# A nanobody against a Mariprofundus porin family protein

A tyrosine sits in a loop of the target, just after a histidine and a glutamate, offering an aromatic ring in a site rich in acidic side chains. The target is a porin family protein from an unclassified Mariprofundus, possibly a single domain of it, and the binder is a nanobody.

Target sequence: MKKILLMTTALLLTQANAAQAIEIEPYAGIGLGIFELEPGANKKTTIGGFGFVGANLHEYFATEFRVGTTGAEQREERTIVLSEEFQVNWFVSAFAKPKIEVADGFDLYALAGFSTVNASHTPANSLIKTTKSSTGFSYGLGGTYRYNDRFTIGMEWARFSTKADLATKNTSFSGLDVNGFTTTFAYNY

Starting nanobody: EVQLVESGGGLVQAGGSLGLSCSASGLILGFLRNGWYRQAPGKQREFVARILAIGTTVYADTVKGRFTISRDNAKNTVYLQMNSLKPEDTAVYYCSSELLYRQIYWGQGTLVTVSS

The predicted pose of the binder on its target:
Amino acid sequence: MKKILLMTTALLLTQANAAQAIEIEPYAGIGLGIFELEPGANKKTTIGGFGFVGANLHEYFATEFRVGTTGAEQREERTIVLSEEFQVNWFVSAFAKPKIEVADGFDLYALAGFSTVNASHTPANSLIKTTKSSTGFSYGLGGTYRYNDRFTIGMEWARFSTKADLATKNTSFSGLDVNGFTTTFAYNY
Amino acid sequence: EVQLVESGGGLVQAGGSLGLSCSASGLILGFLRNGWYRQAPGKQREFVARILAIGTTVYADTVKGRFTISRDNAKNTVYLQMNSLKPEDTAVYYCSSELLYRQIYWGQGTLVTVSS
């Protein structure tokens, strides 16, 4: 009975797979751009980037993993006062990436997924640095252009909403938020 | 397993019309980029028309206004309607289907001859 069920299942899966030839297109690349760190009322802007790997699984769908970082804000040095500093040390993300070709070679895409952000906070007039990691929902929108068989360039906005409590706060939804505005470059294998 | 079969080629007088069709097995054309290319004797294969998965069409400048690409997803078939044919349209016409921009499947081709 189990062997018959397994062979029947394998036959059905074979028939379904034979109905459409599906190719997976792995890709890898980098993104560089401007990141807005929103730890509270004041926004802080820095340069950052990420590397990514992913796969186009379907004409309408890809998956992607990222590892990235942002630059630290420059602390203002004064005779007796140090300014508050926030830094994203690293982040990792996993995305579902629905996409659609809207013109020849041009795709629009969305991102939905989760990111873990490791961030640091140095309060004003303090040399004590607090570092925390937190995971939150992330989403974004972007567009890509494939200008030959192997290379893709794109532009993207993405938002990372995390629960990072970088000081003495309890964990909550009001953690550090980050907006990334990036240009991407990918190689398609 | 994957097969594209063109039909509808033949001899036609200049100024005439001819409809080509391309049936597929092993692919669902409605999810893919589909196209028509042609190759005249002694020349490289050149782009004629393309239809995107969302239905947007793209044409070579040499055929705009004269040729129309369409797709019937229920029949899993792509069509090329060729009007106002010229002798320079004489070529072997190939159907294509493109998966993820890199895997291109070709049909065997169908000859179109336009006499003056």

Structures and outcomes alike are computed predictions, not measurements. Numbering runs sequentially along each chain, without an antibody scheme. Each round makes mutations in the baseline, the best design so far, and is compared with it.

## The target's E101 and D104

Q: Round 1 makes R33Q in CDR1. Which way does predicted affinity shift?

A: Sharply downward, so the baseline stays. Binder R33 lies against target E101 and forms salt bridges with it and with D104. The variant has no reliable pose. Glutamine is polar but neutral, which suggests that this acidic patch needs a positive partner.

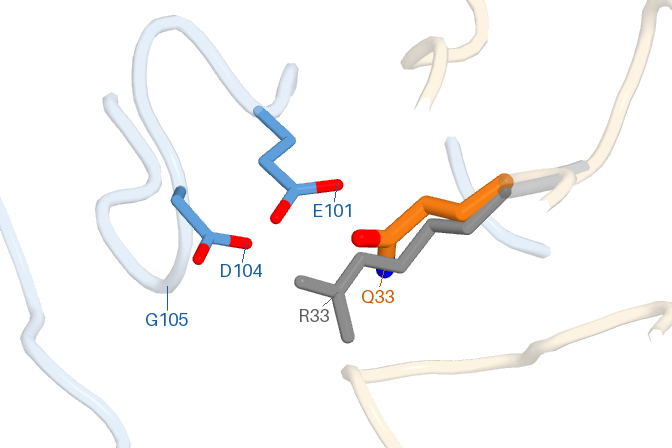
R33Q overlaid on the earlier pose near target E101, D104 and G105, with the old side chain gray, the new one orange and target residues blue. Throughout, dashed lines are the polar contacts of just the one model drawn; some don't hold up in repeat predictions, and the text doesn't count them.

Q: Round 2 combines R50T in CDR2 with Y101S in CDR3. Is the variant predicted to bind more tightly?

A: No, far less tightly, and it is dropped. Binder R50 forms a salt bridge with target D104, while binder Y101 hydrogen-bonds to target E101 and D107 and rests against E101 and R146. With short, neutral replacements, no dependable pose emerges. Either loss could be responsible.

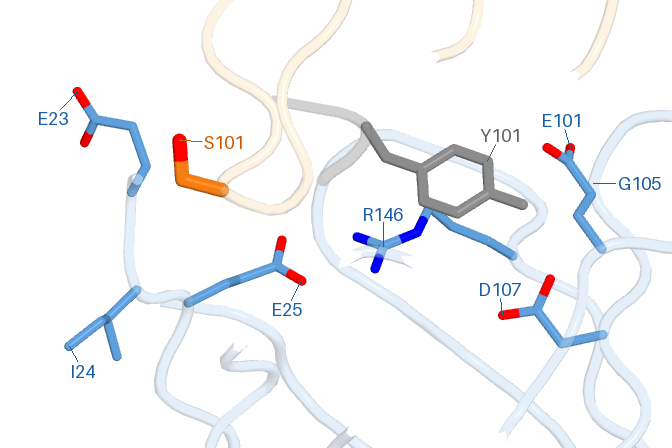
Y101S overlaid on the earlier pose, with target residues including E101, D107 and R146.

Q: Round 3 makes G30A/R33S in CDR1. What is the expected consequence for binding?

A: Decline, and a large one, so the baseline holds. Binder G30 only grazes target Y60, whereas serine at 33 gives up the salt bridges to target E101 and D104. The variant cannot be placed with confidence. This agrees with round 1, although G30A may contribute.

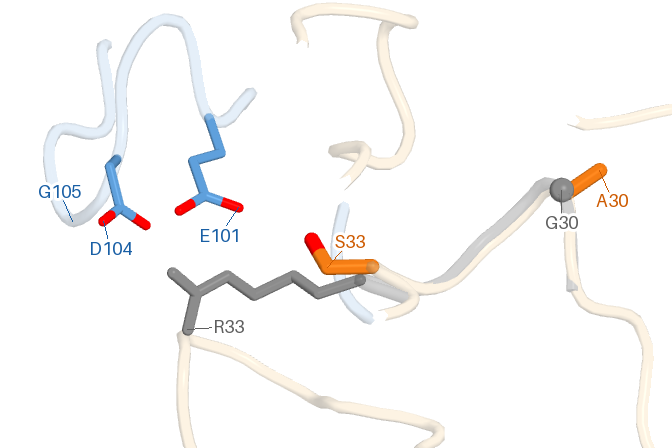
G30A/R33S overlaid on the earlier pose, with target E101, D104 and G105.

## The target's Y60 loop and the flanking contacts

Q: Round 4 pairs F31Y in CDR1 with Q103N in CDR3. How would you describe the predicted impact on binding?

A: Positive, and both mutations enter the baseline. Binder Y31 rests on target Y60, as the phenylalanine did. Binder N103 keeps the glutamine's contact with target E23 and adds a hydrogen bond to it. The shorter amide may be better placed, but neither mutation is tested alone.

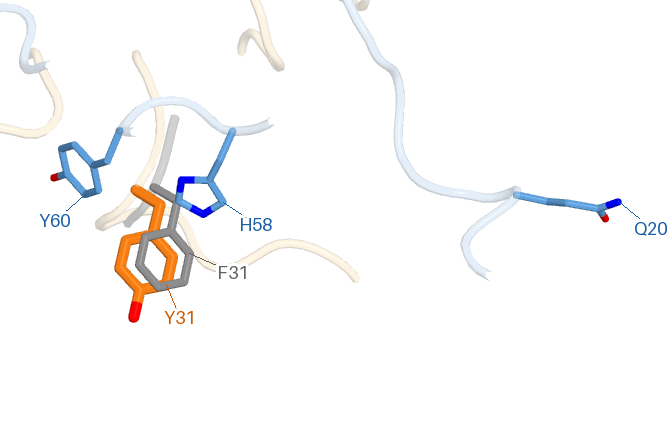
F31Y beside target Q20, H58 and Y60.

Q: Round 5 makes V58N in CDR2. In which direction does modelled affinity move?

A: Downward, so valine stays. Binder V58 sits against target D104, which asparagine scarcely reaches. Binder R50 gains packing on target D104, but binder N103 loses its packing on target E23. A compact nonpolar neighbor may shelter the salt bridges here better than an amide does.

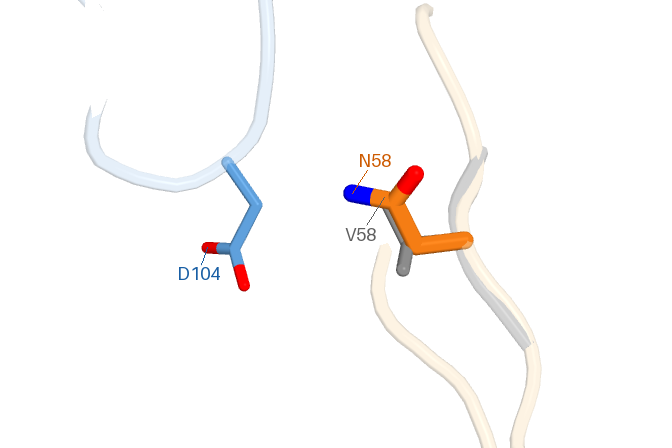
V58N near target D104, with the old binder overlaid on the new pose.

Q: Round 6 makes I54T in CDR2. Is tighter binding expected?

A: No, about as tight, and the baseline is unchanged. Binder I54 touches the hydrophobic target residues I100 and V102, and threonine keeps only I100. Its branched shape and methyl group apparently supply enough contact.

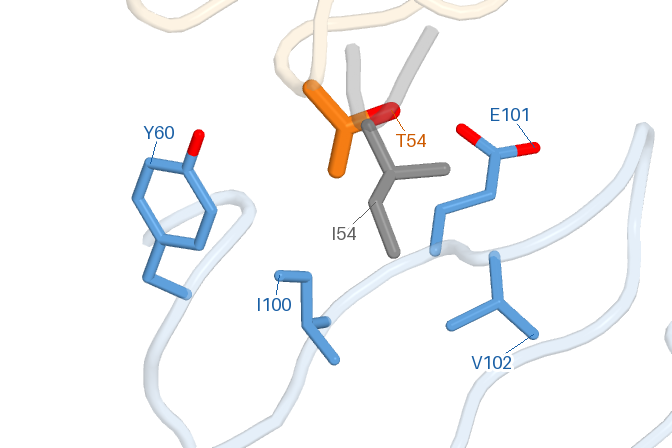
I54T with target Y60, I100, E101 and V102.

Q: Round 7 makes L32F in CDR1. What verdict sums up the predicted change in binding?

A: None, or nearly so, and leucine stays. Binder L32 leans on target E59, while the bulkier phenylalanine just brushes target A21. Binder L99 picks up E59, but binder A53 loses target Y60 and binder L100 loses target I24 and H58. These contacts seem either dispensable or offset by the new one.

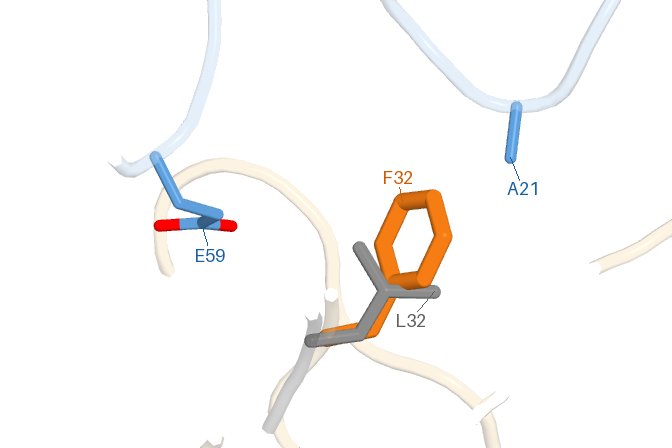
L32F with target A21 and E59.

Q: Round 8 makes Y31R in CDR1. What impact on binding is computed?

A: Negligible, most likely, so Y31 remains. The binder's ring no longer lies on target Y60, and arginine makes only glancing contact with target H58 and E59. Binder R50 and L52 gain packing on target D104, which may compensate. A positive charge near an acidic residue does not guarantee a salt bridge.

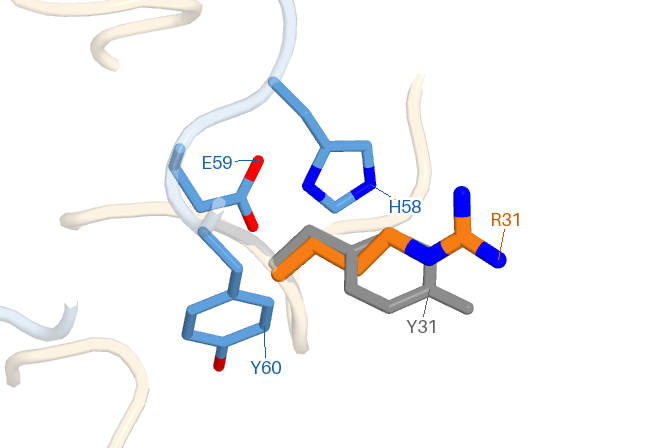
Y31R with target H58, E59 and Y60.

## The CDR3 loop

Q: Round 9 makes L100G in CDR3. Which way would you expect affinity to shift?

A: Upward, by prediction, and G100 joins the baseline. Binder L100 packs against target E23, I24, N56, H58 and E59, with a backbone hydrogen bond to E59. Glycine keeps only that bond, and the pose shifts.

Binder Y101 gains target E25 and N56, and binder Y31 trades packing on target Y60 for a backbone hydrogen bond. Binder A53 loses Y60 and binder L99 loses target E23. Removing bulk and freeing the backbone may let the loop settle better, so even a well-packed side chain can be worth replacing.

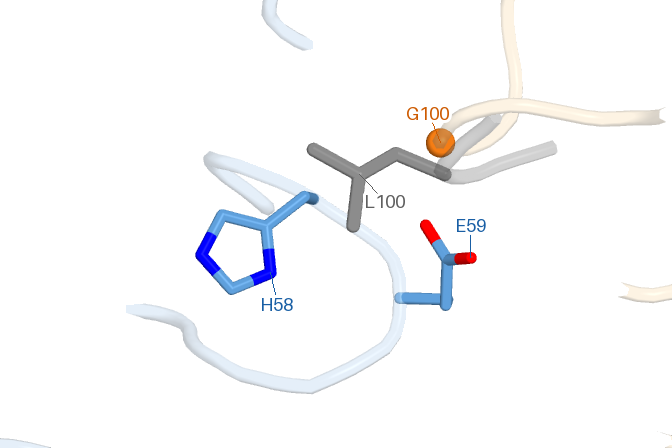
L100G near target H58 and E59, with the old binder overlaid on the new pose.

Q: Round 10 makes N103I in CDR3. Does the variant bind more tightly in the prediction?

A: Yes, more tightly, and I103 is carried forward. Binder N103 hydrogen-bonds to the backbone of target A21 and E23 and touches I22, whereas isoleucine has no lasting contact with the target.

The pose moves again. Binder Y31 gives up its backbone bond to target Y60, packs on H58 and Y60, and pairs backbone to backbone with E59. Binder L99 loses target I22 and binder Y101 loses target E25. The benefit looks indirect, perhaps because releasing a polar tether lets CDR1 seat better.

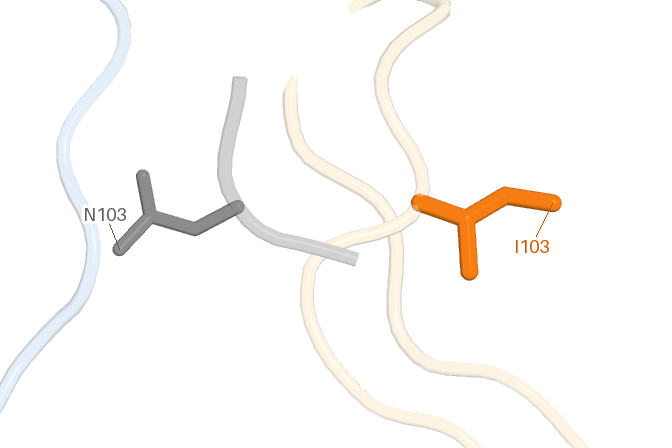
N103I with the old binder overlaid on the new pose and no target residue close enough to draw.

Q: Round 11 makes Y101V in CDR3. What is the modelled consequence for binding?

A: Decline, so tyrosine stays. Binder Y101 now spans target G105, R146, N148 and D149. Valine touches target R146, D149, R150 and N188 and makes a backbone hydrogen bond to E25.

However, binder L99 loses target I24, E25 and N56. Binder R33 gains packing on target E101 but also presses against the like-charged R146. The large ring may hold its neighbors in a better arrangement, which would also fit round 2.

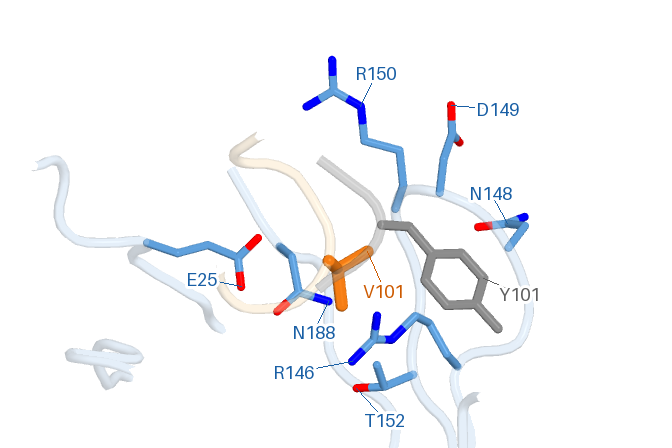
Y101V with target residues including E25, R146, D149, R150 and N188.

## Across the three binding loops

Q: Round 12 repeats I54T in CDR2 on the present baseline. How would you rate its expected impact on binding?

A: Negligible, most likely, and isoleucine is retained. Binder I54 now reaches target Y60 as well as I100 and V102. Threonine again keeps only I100, and binder L52 loses target A103. The extra hydrophobic contact seems to matter little in either pose.

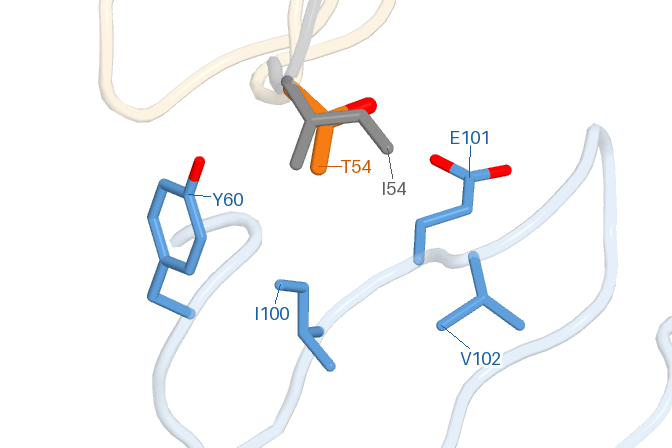
I54T among target Y60, I100, E101 and V102.

Q: Round 13 combines L32M in CDR1 with L99Y in CDR3. In which direction does computed affinity move?

A: Steeply downward, and neither mutation is kept. Binder L32 only skims target E59, and methionine finds no stable partner. Binder L99 nestles among target I24, E25, N56, H58 and E59. Tyrosine instead contacts target E23, L57 and H58 and hydrogen-bonds to their backbone.

Binder R33 gains packing on target E101, and binder Y101 and R102 gain backbone bonds to target E25. Yet binder Y31 loses its backbone pairing with target E59, and binder Y101 leaves target G105 and N148. The larger ring may displace these contacts, though L32M cannot be ruled out.

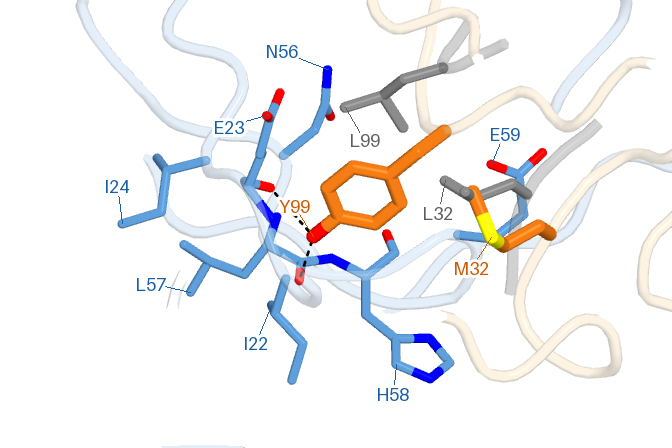
L32M/L99Y with target residues including E23, I24, L57, H58 and E59.

Q: Round 14 makes Y105Q in CDR3. Is this variant predicted to bind more tightly?

A: No, about equally, so the baseline stands. Binder Y105 rests on target E23, while glutamine makes no consistent contact. Binder Y101 also loses target G105. Both contacts appear to contribute little.

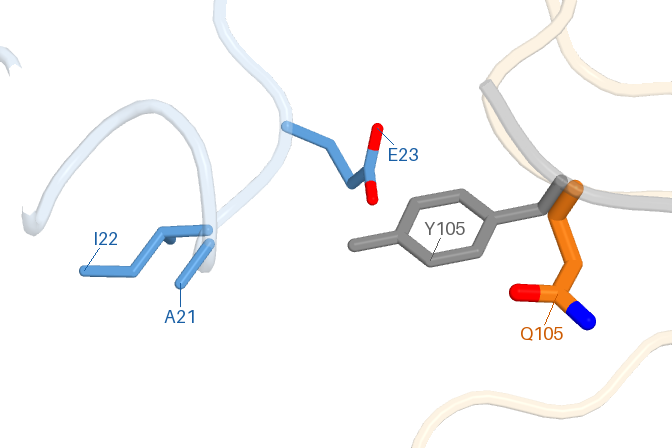
Y105Q with target A21, I22 and E23.

Q: Round 15 pairs R33P in CDR1 with G100S in CDR3. Which word captures the predicted effect on binding?

A: Decline, a severe one, and the pair is set aside. Proline keeps binder R33's contact with target E59 but loses the salt bridges to E101 and D104. Serine lacks binder G100's backbone bond to E59 and hardly meets that residue.

In the shifted pose, binder R50 forms a salt bridge with target E101 and binder R102 touches target E25. Binder Y31 exchanges its ring packing and its pairing with target E59 for a backbone bond to target Y60. Losing the arginine fits rounds 1 and 3, but both mutations also restrict the backbone.

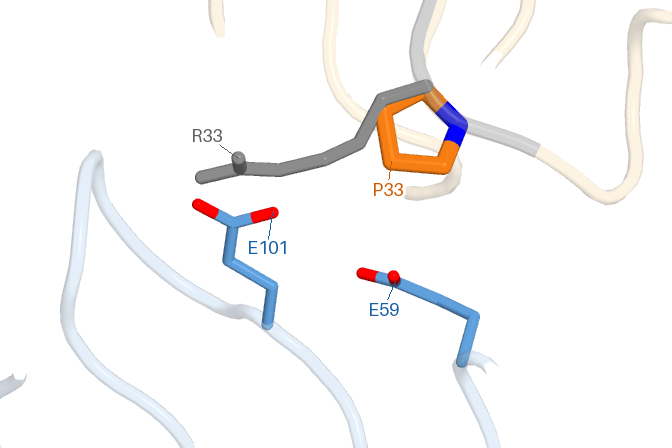
R33P near target E59 and E101, with the old binder overlaid on the new pose.

Q: Round 16 combines Y31S in CDR1 with L52M in CDR2. What is the expected impact on binding?

A: Strongly negative, so the baseline stays. Binder Y31 lies on target H58 and Y60 and pairs with the backbone of E59, while binder L52 covers target E101 and A103. The variant yields no trustworthy pose. Serine may be too small or methionine too flexible. Since arginine was tolerated at 31 earlier, the missing ring alone is an uncertain explanation.

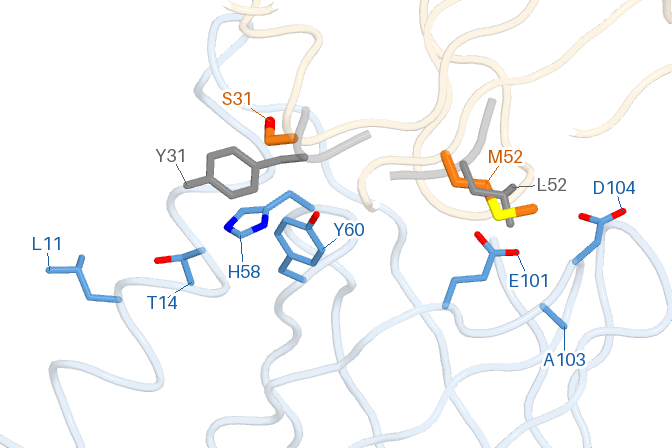
Y31S/L52M with target residues including H58, Y60, E101 and A103.

Q: Round 17 makes E98F in CDR3. Which way does predicted affinity go?

A: Far downward, and glutamate stays. Binder E98 has only a marginal contact with target E59, yet the variant has no convincing pose. The contacts do not explain this, though the glutamate might help shape the binder's own loop.

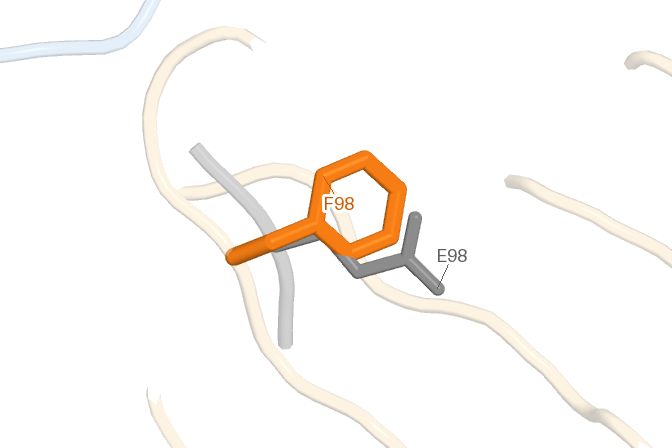
E98F, with no target residue near enough to draw.

## The assembled interface

The best design carries F31Y/L100G/N103I. It is predicted to bind far better than the starting nanobody, with moderate confidence in the modelled interface.

Final sequence: EVQLVESGGGLVQAGGSLGLSCSASGLILGYLRNGWYRQAPGKQREFVARILAIGTTVYADTVKGRFTISRDNAKNTVYLQMNSLKPEDTAVYYCSSELGYRIIYWGQGTLVTVSS

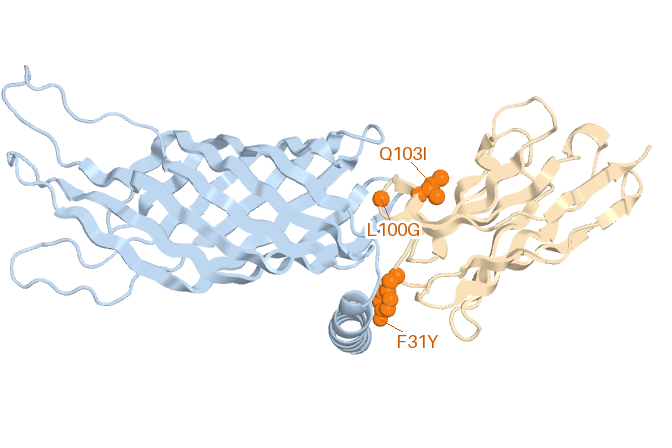
The whole final complex, with the target pale blue, the binder pale orange and side chains that differ from the start as orange spheres.

## What this target wants from a binder

The predictions favor positive charge facing target E101 and D104. Binder R33 has the clearest support, since every variant lacking it fares far worse. Binder R50 and L52 serve the same patch but are changed only alongside other mutations. At binder position 58, valine is preferred to asparagine.

Around target H58, E59 and Y60, the predictions favor close backbone contact, with glycine at binder position 100 and probably leucine at 99. Binder Y31 fits here, although arginine does about as well in an earlier pose. Binder position 101 favors a large aromatic side chain toward target R146, N148 and D149. Position 103 does better with isoleucine than asparagine, despite making no steady contact.

Binder positions 32, 54 and 105 tolerate phenylalanine, threonine and glutamine, respectively. The predictions argue against neutralizing binder R33, shrinking Y101, restoring leucine at 100 or putting phenylalanine at 98, and they counsel caution with a larger side chain at 99.